The starting design was a nanobody of 116 residues, modelled against a HEPN domain-containing protein with its CDR2 along the target's N-terminal stretch and its CDR3 on a helical patch.

Target: MRTRDVDIHKAVDYLKRAEECKNAMYRSCDEREWNASVINAVHCAIAAADAFCIWKLGIRHAGERHEDAVRLFSQTAPEDDSIRKASKHLMELLNIKSESEYGENLMKEKNAILATKHAERLFDFVQNKILK

Starting binder: QVQLVESGGGLVRTGGSLRLSCAASGSISSDYVAKWYRQAPGLQREWIATIGTKGRPNYASSVEGRFTGSRENEETVYLYLNNLEPEDTAVYYCEVFDVETLEHYWGQGTQVTVSS

Computed backbone of the complex, before any changes:
Amino acid sequence: MRTRDVDIHKAVDYLKRAEECKNAMYRSCDEREWNASVINAVHCAIAAADAFCIWKLGIRHAGERHEDAVRLFSQTAPEDDSIRKASKHLMELLNIKSESEYGENLMKEKNAILATKHAERLFDFVQNKILK
Amino acid sequence: QVQLVESGGGLVRTGGSLRLSCAASGSISSDYVAKWYRQAPGLQREWIATIGTKGRPNYASSVEGRFTGSRENEETVYLYLNNLEPEDTAVYYCEVFDVETLEHYWGQGTQVTVSS
């Protein structure tokens, strides 16, 4: 799969980007802007996953395939049982990204609530590992 | 199947230097991440260095400025240990993560002992 080397010190910058996307996700959800909320949830997840890959491996995914991004993320800490659950949150959000880019329907409240839960849980996993 | 072998450990005095090497006995892809760890008796394994797929090095703060990691060819990874202190006494391990196969490989470790 295609990757890029990144200074491990930059992991916190990617985490900051993820946090800003998370905050925008909440504001959009509060304003009942379901499409914007889902978009920001996906951006939060991508930035959080990149932060963790950089933190653990000094690399990030740079290819086109979402499945490869999740496979890389899941291998950052294979000894950590909680990585499996975090990887599932990432997969769910990347599948939503594909649907939102190629689907013909607007996102609804149910989609935004689900995306928010996945993004929160993934972000919290990553933040706790990097900042603890 | 790939096996990693660390070498270059030994006994040195405080202030001394060693070069550790980690060699693969089989084929690994050209796209791999190399990592160095150490474990002193009774302590948890400590991450000390990561060398990215393009050779970009990253170090733990405890060793930055004293240790240098490099990839000098596609099959061998080095860790240069300088200004060694008794606290650096540990078994040193290399790990390779092959980005193409998503396989993690570990070596058996090499002992580094730093005397006063």

Numbering is sequential along each chain and follows no antibody scheme. All structures and outcomes here were computed, with no experiment behind them.

The binder's Thr53, Lys54 and Arg56 gathered around target Asp5, and Arg56 formed a salt bridge with target Asp7. Binder Trp47, Thr50 and Asn58 met target Ile8. In CDR3, Phe97 rested on target Leu57, Leu72 and Gln75, with Leu102 and His104 also reaching Gln75. This design was the first incumbent, the best so far on which each step built. All substitutions were in the binder.

## Step 1: Thr53Tyr

The Thr53Tyr variant was predicted to be less able to bind. Threonine had hydrogen-bonded to target Asp5 through both backbone and side chain. Tyrosine instead lay against target Asp5 and Ile59 and made a backbone bond to Leu57. The binder sat differently, suggesting that the ring did not fit the original arrangement.

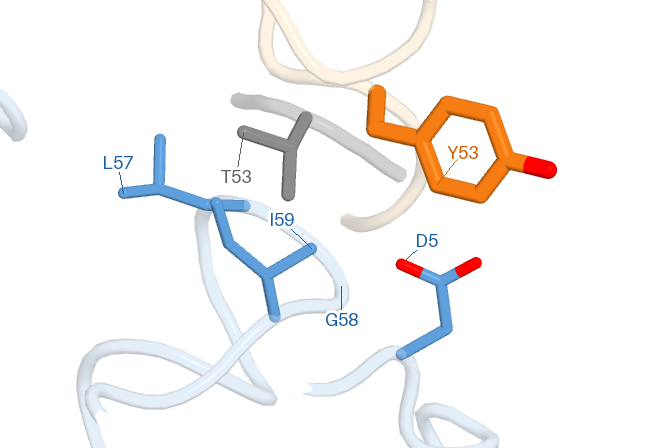
Thr53Tyr with the old binder laid onto the new pose, showing the old side chain in gray, the new in orange, and target Asp5, Leu57 and Ile59 in blue. Here and below, any dashes link polar atoms that lie close in one sampled model; the discussion ignores those that don't recur across predictions.

## Step 2: Glu100Met

Adding Glu100Met was expected to leave binding about the same. Both side chains only grazed target Met1, so there was apparently little to gain or lose, and the incumbent stayed.

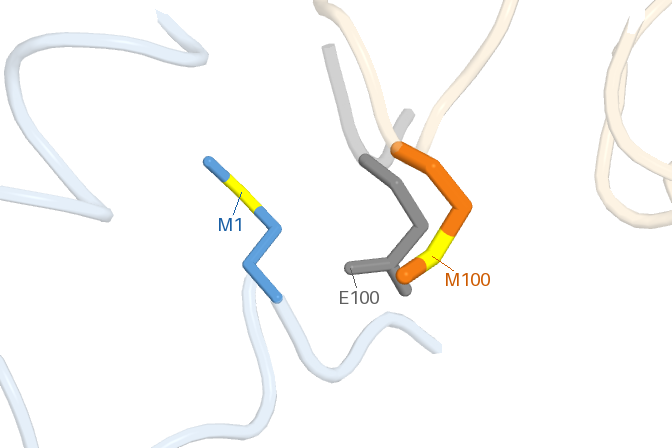
Glu100Met beside target Met1.

## Step 3: Thr53Pro/Lys54Ser/Asn58Ser

Our model suggested that Thr53Pro/Lys54Ser/Asn58Ser greatly hindered recognition. The original residues had hydrogen-bonded to target Asp5 and Ile8. The variant could not be placed reliably, so its contacts offered no explanation.

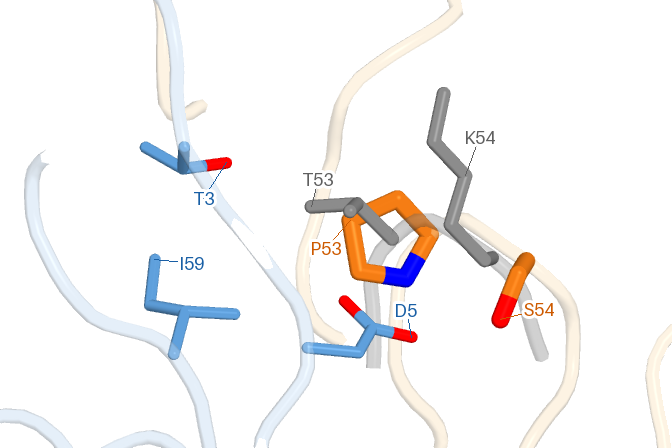
Thr53Pro and Lys54Ser laid onto the earlier pose, near target Thr3, Asp5 and Ile59.

## Step 4: Thr53Pro/Asn58Ser/Glu103Lys

The Thr53Pro/Asn58Ser/Glu103Lys variant was predicted to bind about as well as the incumbent and was not kept. In an altered pose, position 53 traded its bonds to target Asp5 for packing against Ile59, while position 58 switched from the backbone of target Ile8 to that of Thr76. Neither residue at 103 made lasting contact.

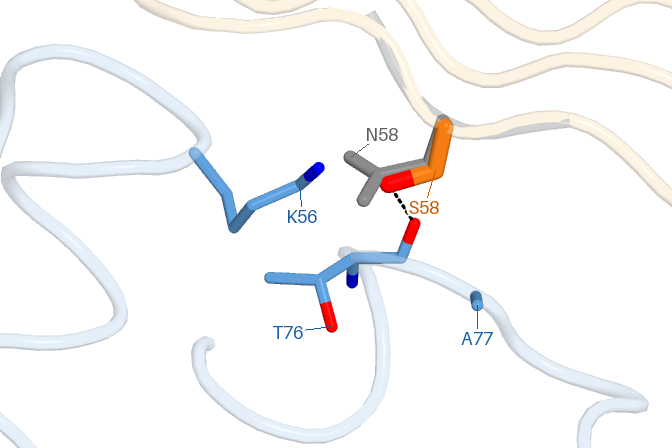
Asn58Ser near target Lys56, Thr76 and Ala77, with the old binder laid onto the new pose.

## Step 5: Lys54Ser/Asn58Ser

Adding Lys54Ser/Asn58Ser was expected to weaken binding. The serines hydrogen-bonded to target Asp5 and Asp7, and binder Tyr59 gained a backbone bond to target His9. However, position 58 let go of target Ile8, and binder Arg56 stopped leaning on Asp5. These losses may have outweighed the gains.

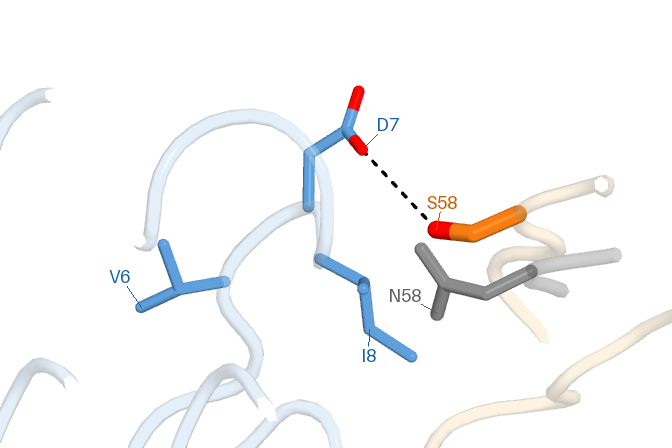
Asn58Ser beside target Val6, Asp7 and Ile8.

## Step 6: Asp31Asn/Lys54Ser/Arg56Leu

Our model suggested that Asp31Asn/Lys54Ser/Arg56Leu enhanced recognition, and it became the incumbent. Ser54 replaced lysine's packing with a side-chain hydrogen bond to target Asp5. Leu56 still touched Asp5 but gave up the salt bridge to Asp7, against which binder Asn58 now rested. Position 31, previously out of contact, brushed target Met1 and Thr3. No single substitution could be credited, but the salt bridge appeared dispensable.

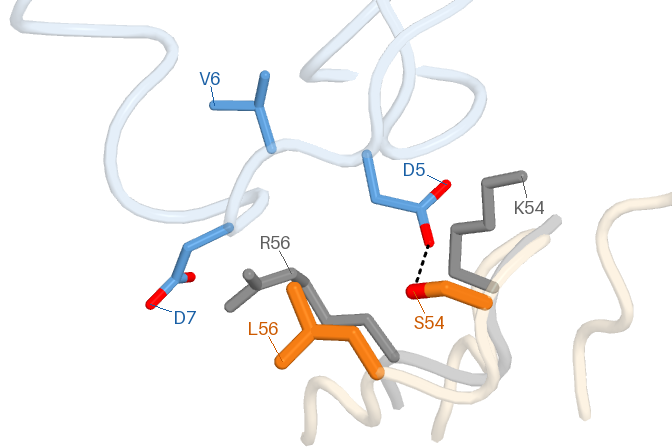
Arg56Leu and Lys54Ser with target Asp5, Val6 and Asp7.

## Step 7: Leu102Asp

The Leu102Asp variant was predicted to be about as able to bind, so the incumbent stood. Aspartate lost leucine's contact with target Met1 but formed a salt bridge with Arg71. Elsewhere, binder Thr53 and Gly55 gained hydrogen bonds while Ser54 and His104 lost them, perhaps an even trade.

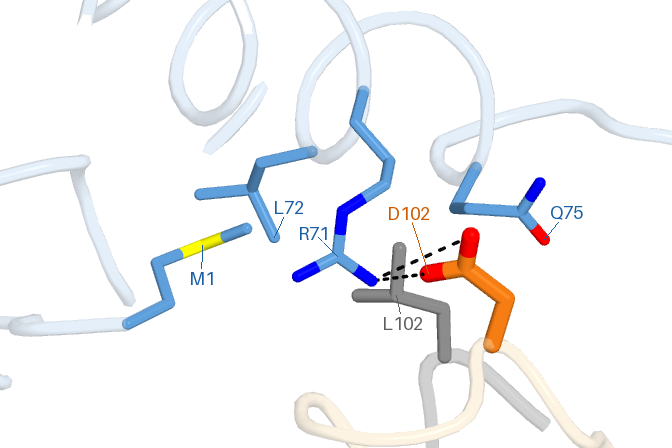
Leu102Asp among target Met1, Arg71, Leu72 and Gln75.

## Step 8: Lys35Ala/Leu102Ser

Adding Lys35Ala/Leu102Ser was expected to make binding weaker. Alanine could not keep lysine's hydrogen bond to the backbone of target Lys56. Ser102 bonded to target Arg71 but packed less widely than leucine. Since position 102 had tolerated aspartate, losing Lys35 was a plausible cause, though it was not tested alone.

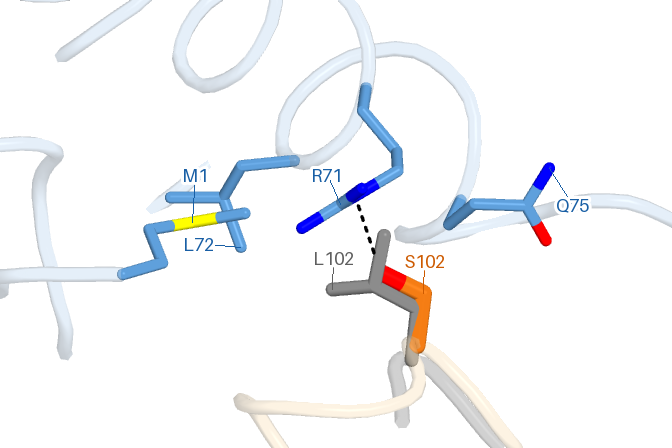
Leu102Ser near target Met1, Arg71, Leu72 and Gln75.

## Step 9: Thr50Trp

Our model suggested that Thr50Trp hindered recognition. Tryptophan touched target Ile8 as threonine had, but binder Trp47 lost its own contact there. The large ring probably displaced its neighbour.

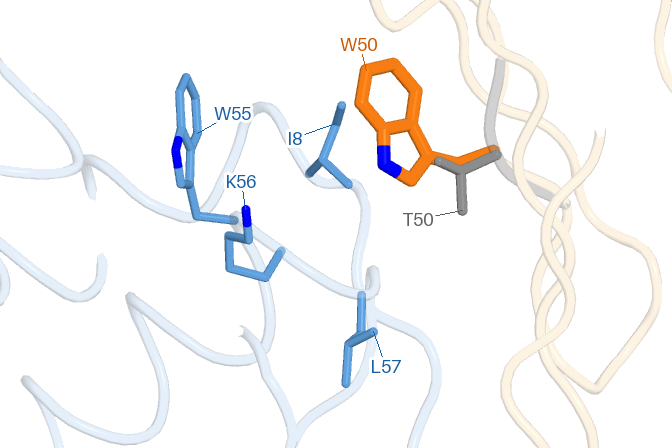
Thr50Trp with target Ile8, Trp55, Lys56 and Leu57.

## Step 10: Leu56Tyr/Asn58Ile

The Leu56Tyr/Asn58Ile variant was predicted to be far less able to bind. Tyr56 lost leucine's hold on target Asp5, and Ile58 kept target Asp7 but lost Ile8. Isoleucine's side chain has no polar group to replace asparagine's bond to the Ile8 backbone, which may have contributed.

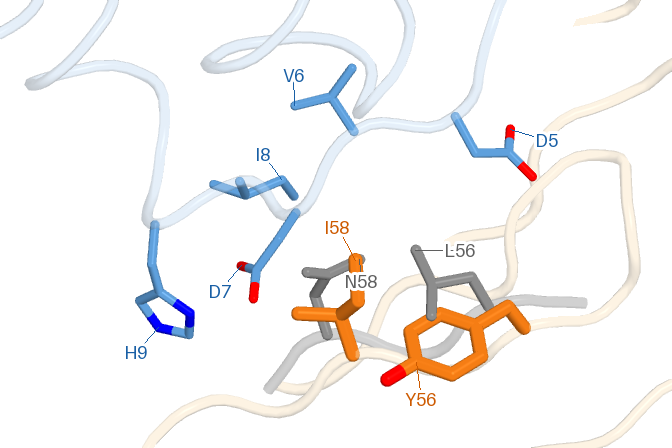
Asn58Ile and Leu56Tyr along target Asp5 to His9.

## Step 11: Gly52Ile

Adding Gly52Ile was expected to make binding much weaker. Glycine had only skimmed target Asp5, and the variant found no dependable placement. A branched side chain may have crowded the target or distorted CDR2.

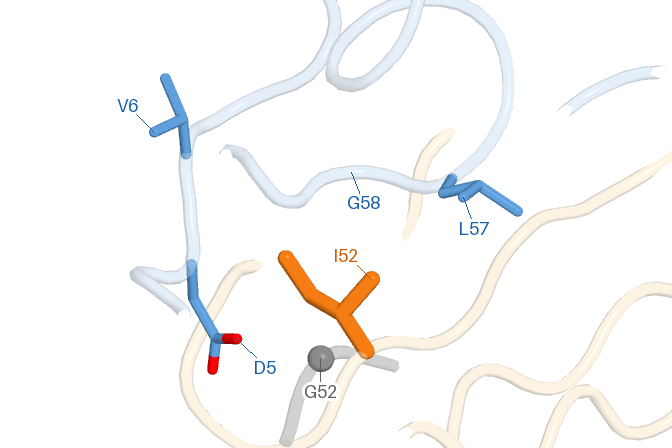
Gly52Ile near target Asp5, Val6, Leu57 and Gly58.

## Step 12: Thr53Leu/Phe97Trp/His104Asn

Our model suggested that Thr53Leu/Phe97Trp/His104Asn severely hindered recognition. The replaced residues had held both target Asp5 and the helical patch around Gln75. With the new pose uncertain, the loss could not be traced to particular contacts.

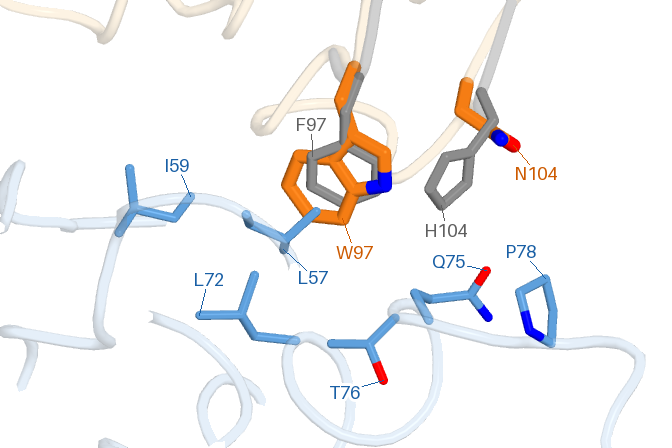
Phe97Trp and His104Asn with target Leu57, Leu72, Gln75 and Pro78.

## Step 13: Leu102Thr

The Leu102Thr variant was predicted to bind about equally well and was set aside. Threonine kept contact with target Arg71 and Gln75, and a new hydrogen bond to Arg71 may have offset losing Met1.

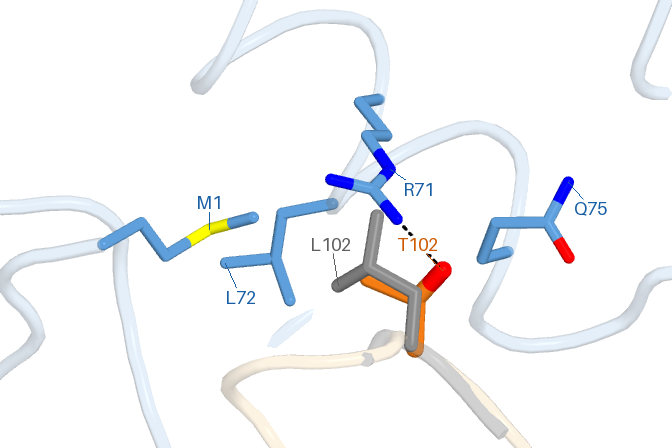
Leu102Thr beside target Met1, Arg71, Leu72 and Gln75.

## Step 14: Asn31Ser/Thr53His/Glu100Tyr

Adding Asn31Ser/Thr53His/Glu100Tyr was expected to weaken binding sharply. His53 kept the backbone bond to target Asp5 but lacked threonine's side-chain bond. Ser31 and Tyr100 made no lasting contact, whereas in this incumbent Glu100 had bonded to the backbone of target Met1. Together, these changes probably loosened the hold on the target's N-terminus.

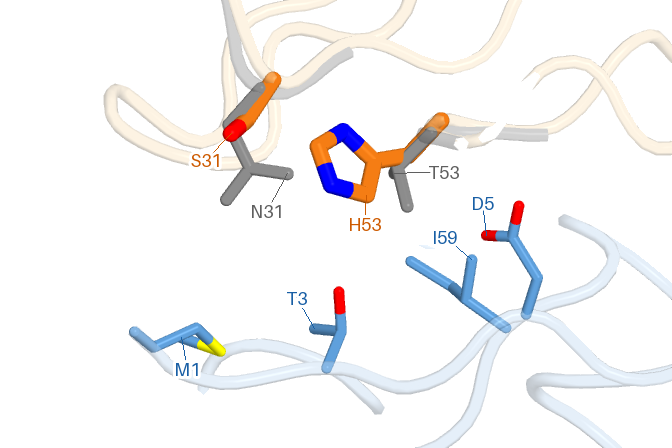
Thr53His and Asn31Ser near target Met1, Thr3, Asp5 and Ile59.

## Step 15: Asn58Ser

Our model suggested that Asn58Ser enhanced recognition, making this variant the incumbent. Serine preserved asparagine's contacts with target Ile8 and added a hydrogen bond to Asp7. The backbones of binder Gly55 and Leu56 now bonded to target Asp5, and Leu56 reached Val6, as though the smaller residue let the loop settle closer. The same substitution had appeared in steps 3 to 5 without a gain, so its value probably depended on the accompanying residues.

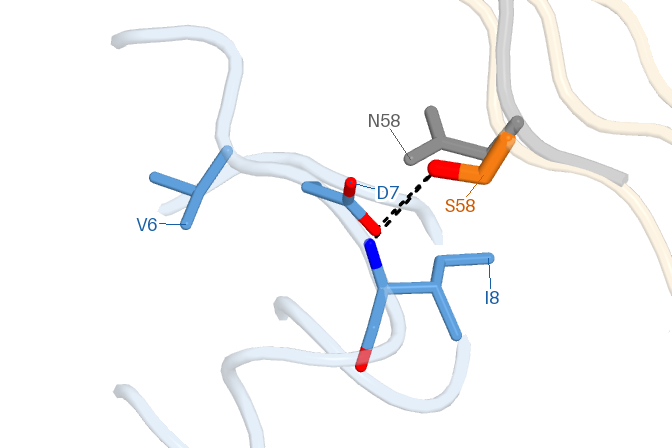
Asn58Ser with target Val6, Asp7 and Ile8.

## Step 16: Asn31Thr/Phe97Met

The Asn31Thr/Phe97Met variant was predicted to be much less able to bind. Thr31 lost a bond that Asn31 had by now formed with the backbone of target Met1. Met97 kept target Leu57 but not Leu72 or Gln75, perhaps lacking the ring's breadth. Binder Ser54 and Ser58 also lost their side-chain bonds to the target's aspartates.

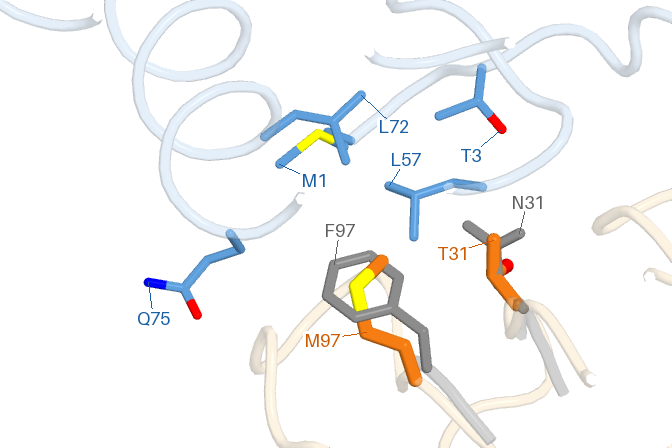
Phe97Met and Asn31Thr with target Met1, Leu57, Leu72 and Gln75.

## Step 17: Ser54Asp/His104Ser

Adding Ser54Asp/His104Ser was expected to make binding far weaker. Asp54 put a negative charge beside target Asp5, where serine had offered a hydrogen bond, and repulsion may explain why binder Gly55 and Leu56 lost their bonds there. Ser104 also gave up histidine's contacts with target Gln75 and Pro78, so either substitution could have mattered.

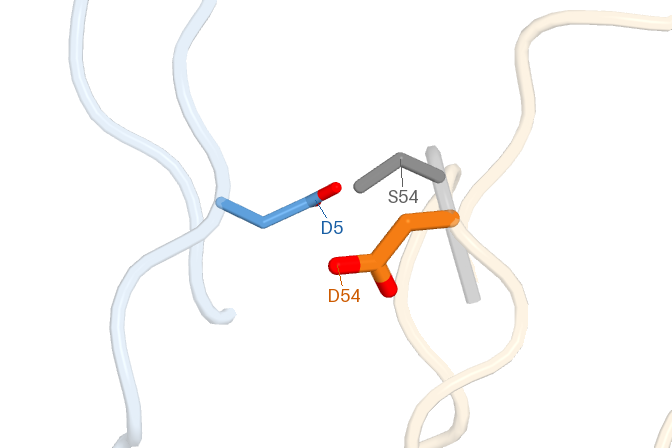
Ser54Asp beside target Asp5.

## Step 18: Thr53Pro/Ser54Gly

Our model suggested that Thr53Pro/Ser54Gly enhanced recognition, and both substitutions were kept. Pro53 exchanged threonine's bonds to target Asp5 for nonpolar contact with Ile59. Gly54 lost serine's hydroxyl but retained the backbone bond to Asp5, and binder Leu56 gained contact with target Asp7. Proline followed by glycine suits tight turns, so the pair may have steadied the loop.

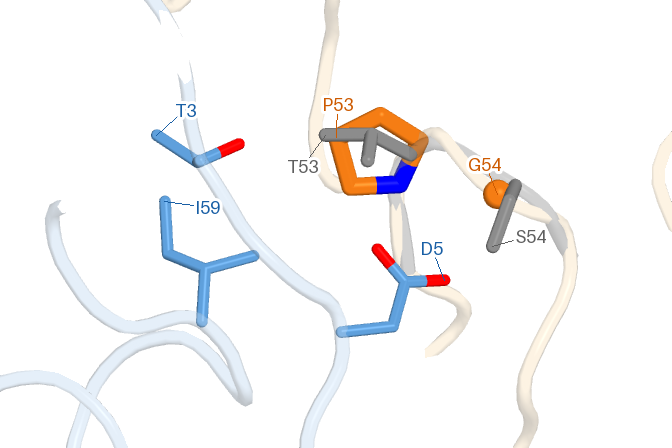
Thr53Pro and Ser54Gly near target Thr3, Asp5 and Ile59.

## What this target wants

The best design carried Asp31Asn/Thr53Pro/Lys54Gly/Arg56Leu/Asn58Ser, accumulated in steps 6, 15 and 18. It was predicted to bind far better than the start, with a confidently modelled interface.

Final binder: QVQLVESGGGLVRTGGSLRLSCAASGSISSNYVAKWYRQAPGLQREWIATIGPGGLPSYASSVEGRFTGSRENEETVYLYLNNLEPEDTAVYYCEVFDVETLEHYWGQGTQVTVSS

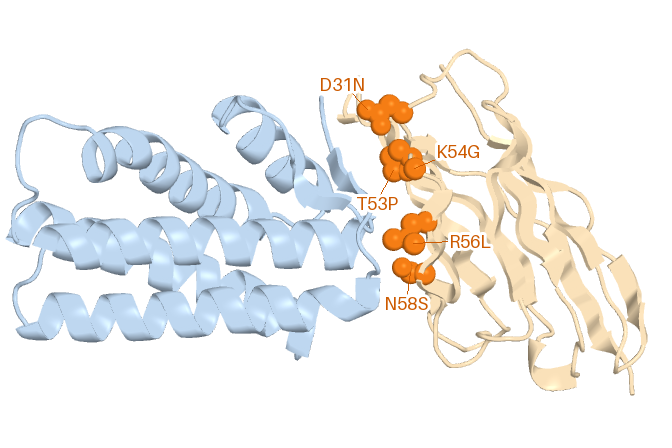
The final complex, with the target in pale blue, the binder in pale orange and side chains that differ from the start as orange spheres.

The predictions favored a compact CDR2 that offered its backbone to target Asp5: glycines at 52, 54 and 55, Pro53 against target Ile59, Leu56 along Asp5 to Asp7, and a small hydrogen-bonding residue at 58 bridging Asp7 and Ile8. They also favored keeping binder Trp47 and a small Thr50 on target Ile8, Phe97 across target Leu57 and Leu72, and polar Asn31, Lys35, Glu100 and His104 reaching the target's backbone, though most of these were changed only in combination.

Binder position 102 was forgiving, accepting leucine, aspartate or threonine beside target Arg71. The predictions argued against bulk at binder positions 50, 52 and 53 and, less directly, against a nonpolar side chain at 58 or a negative charge at 54, next to target Asp5.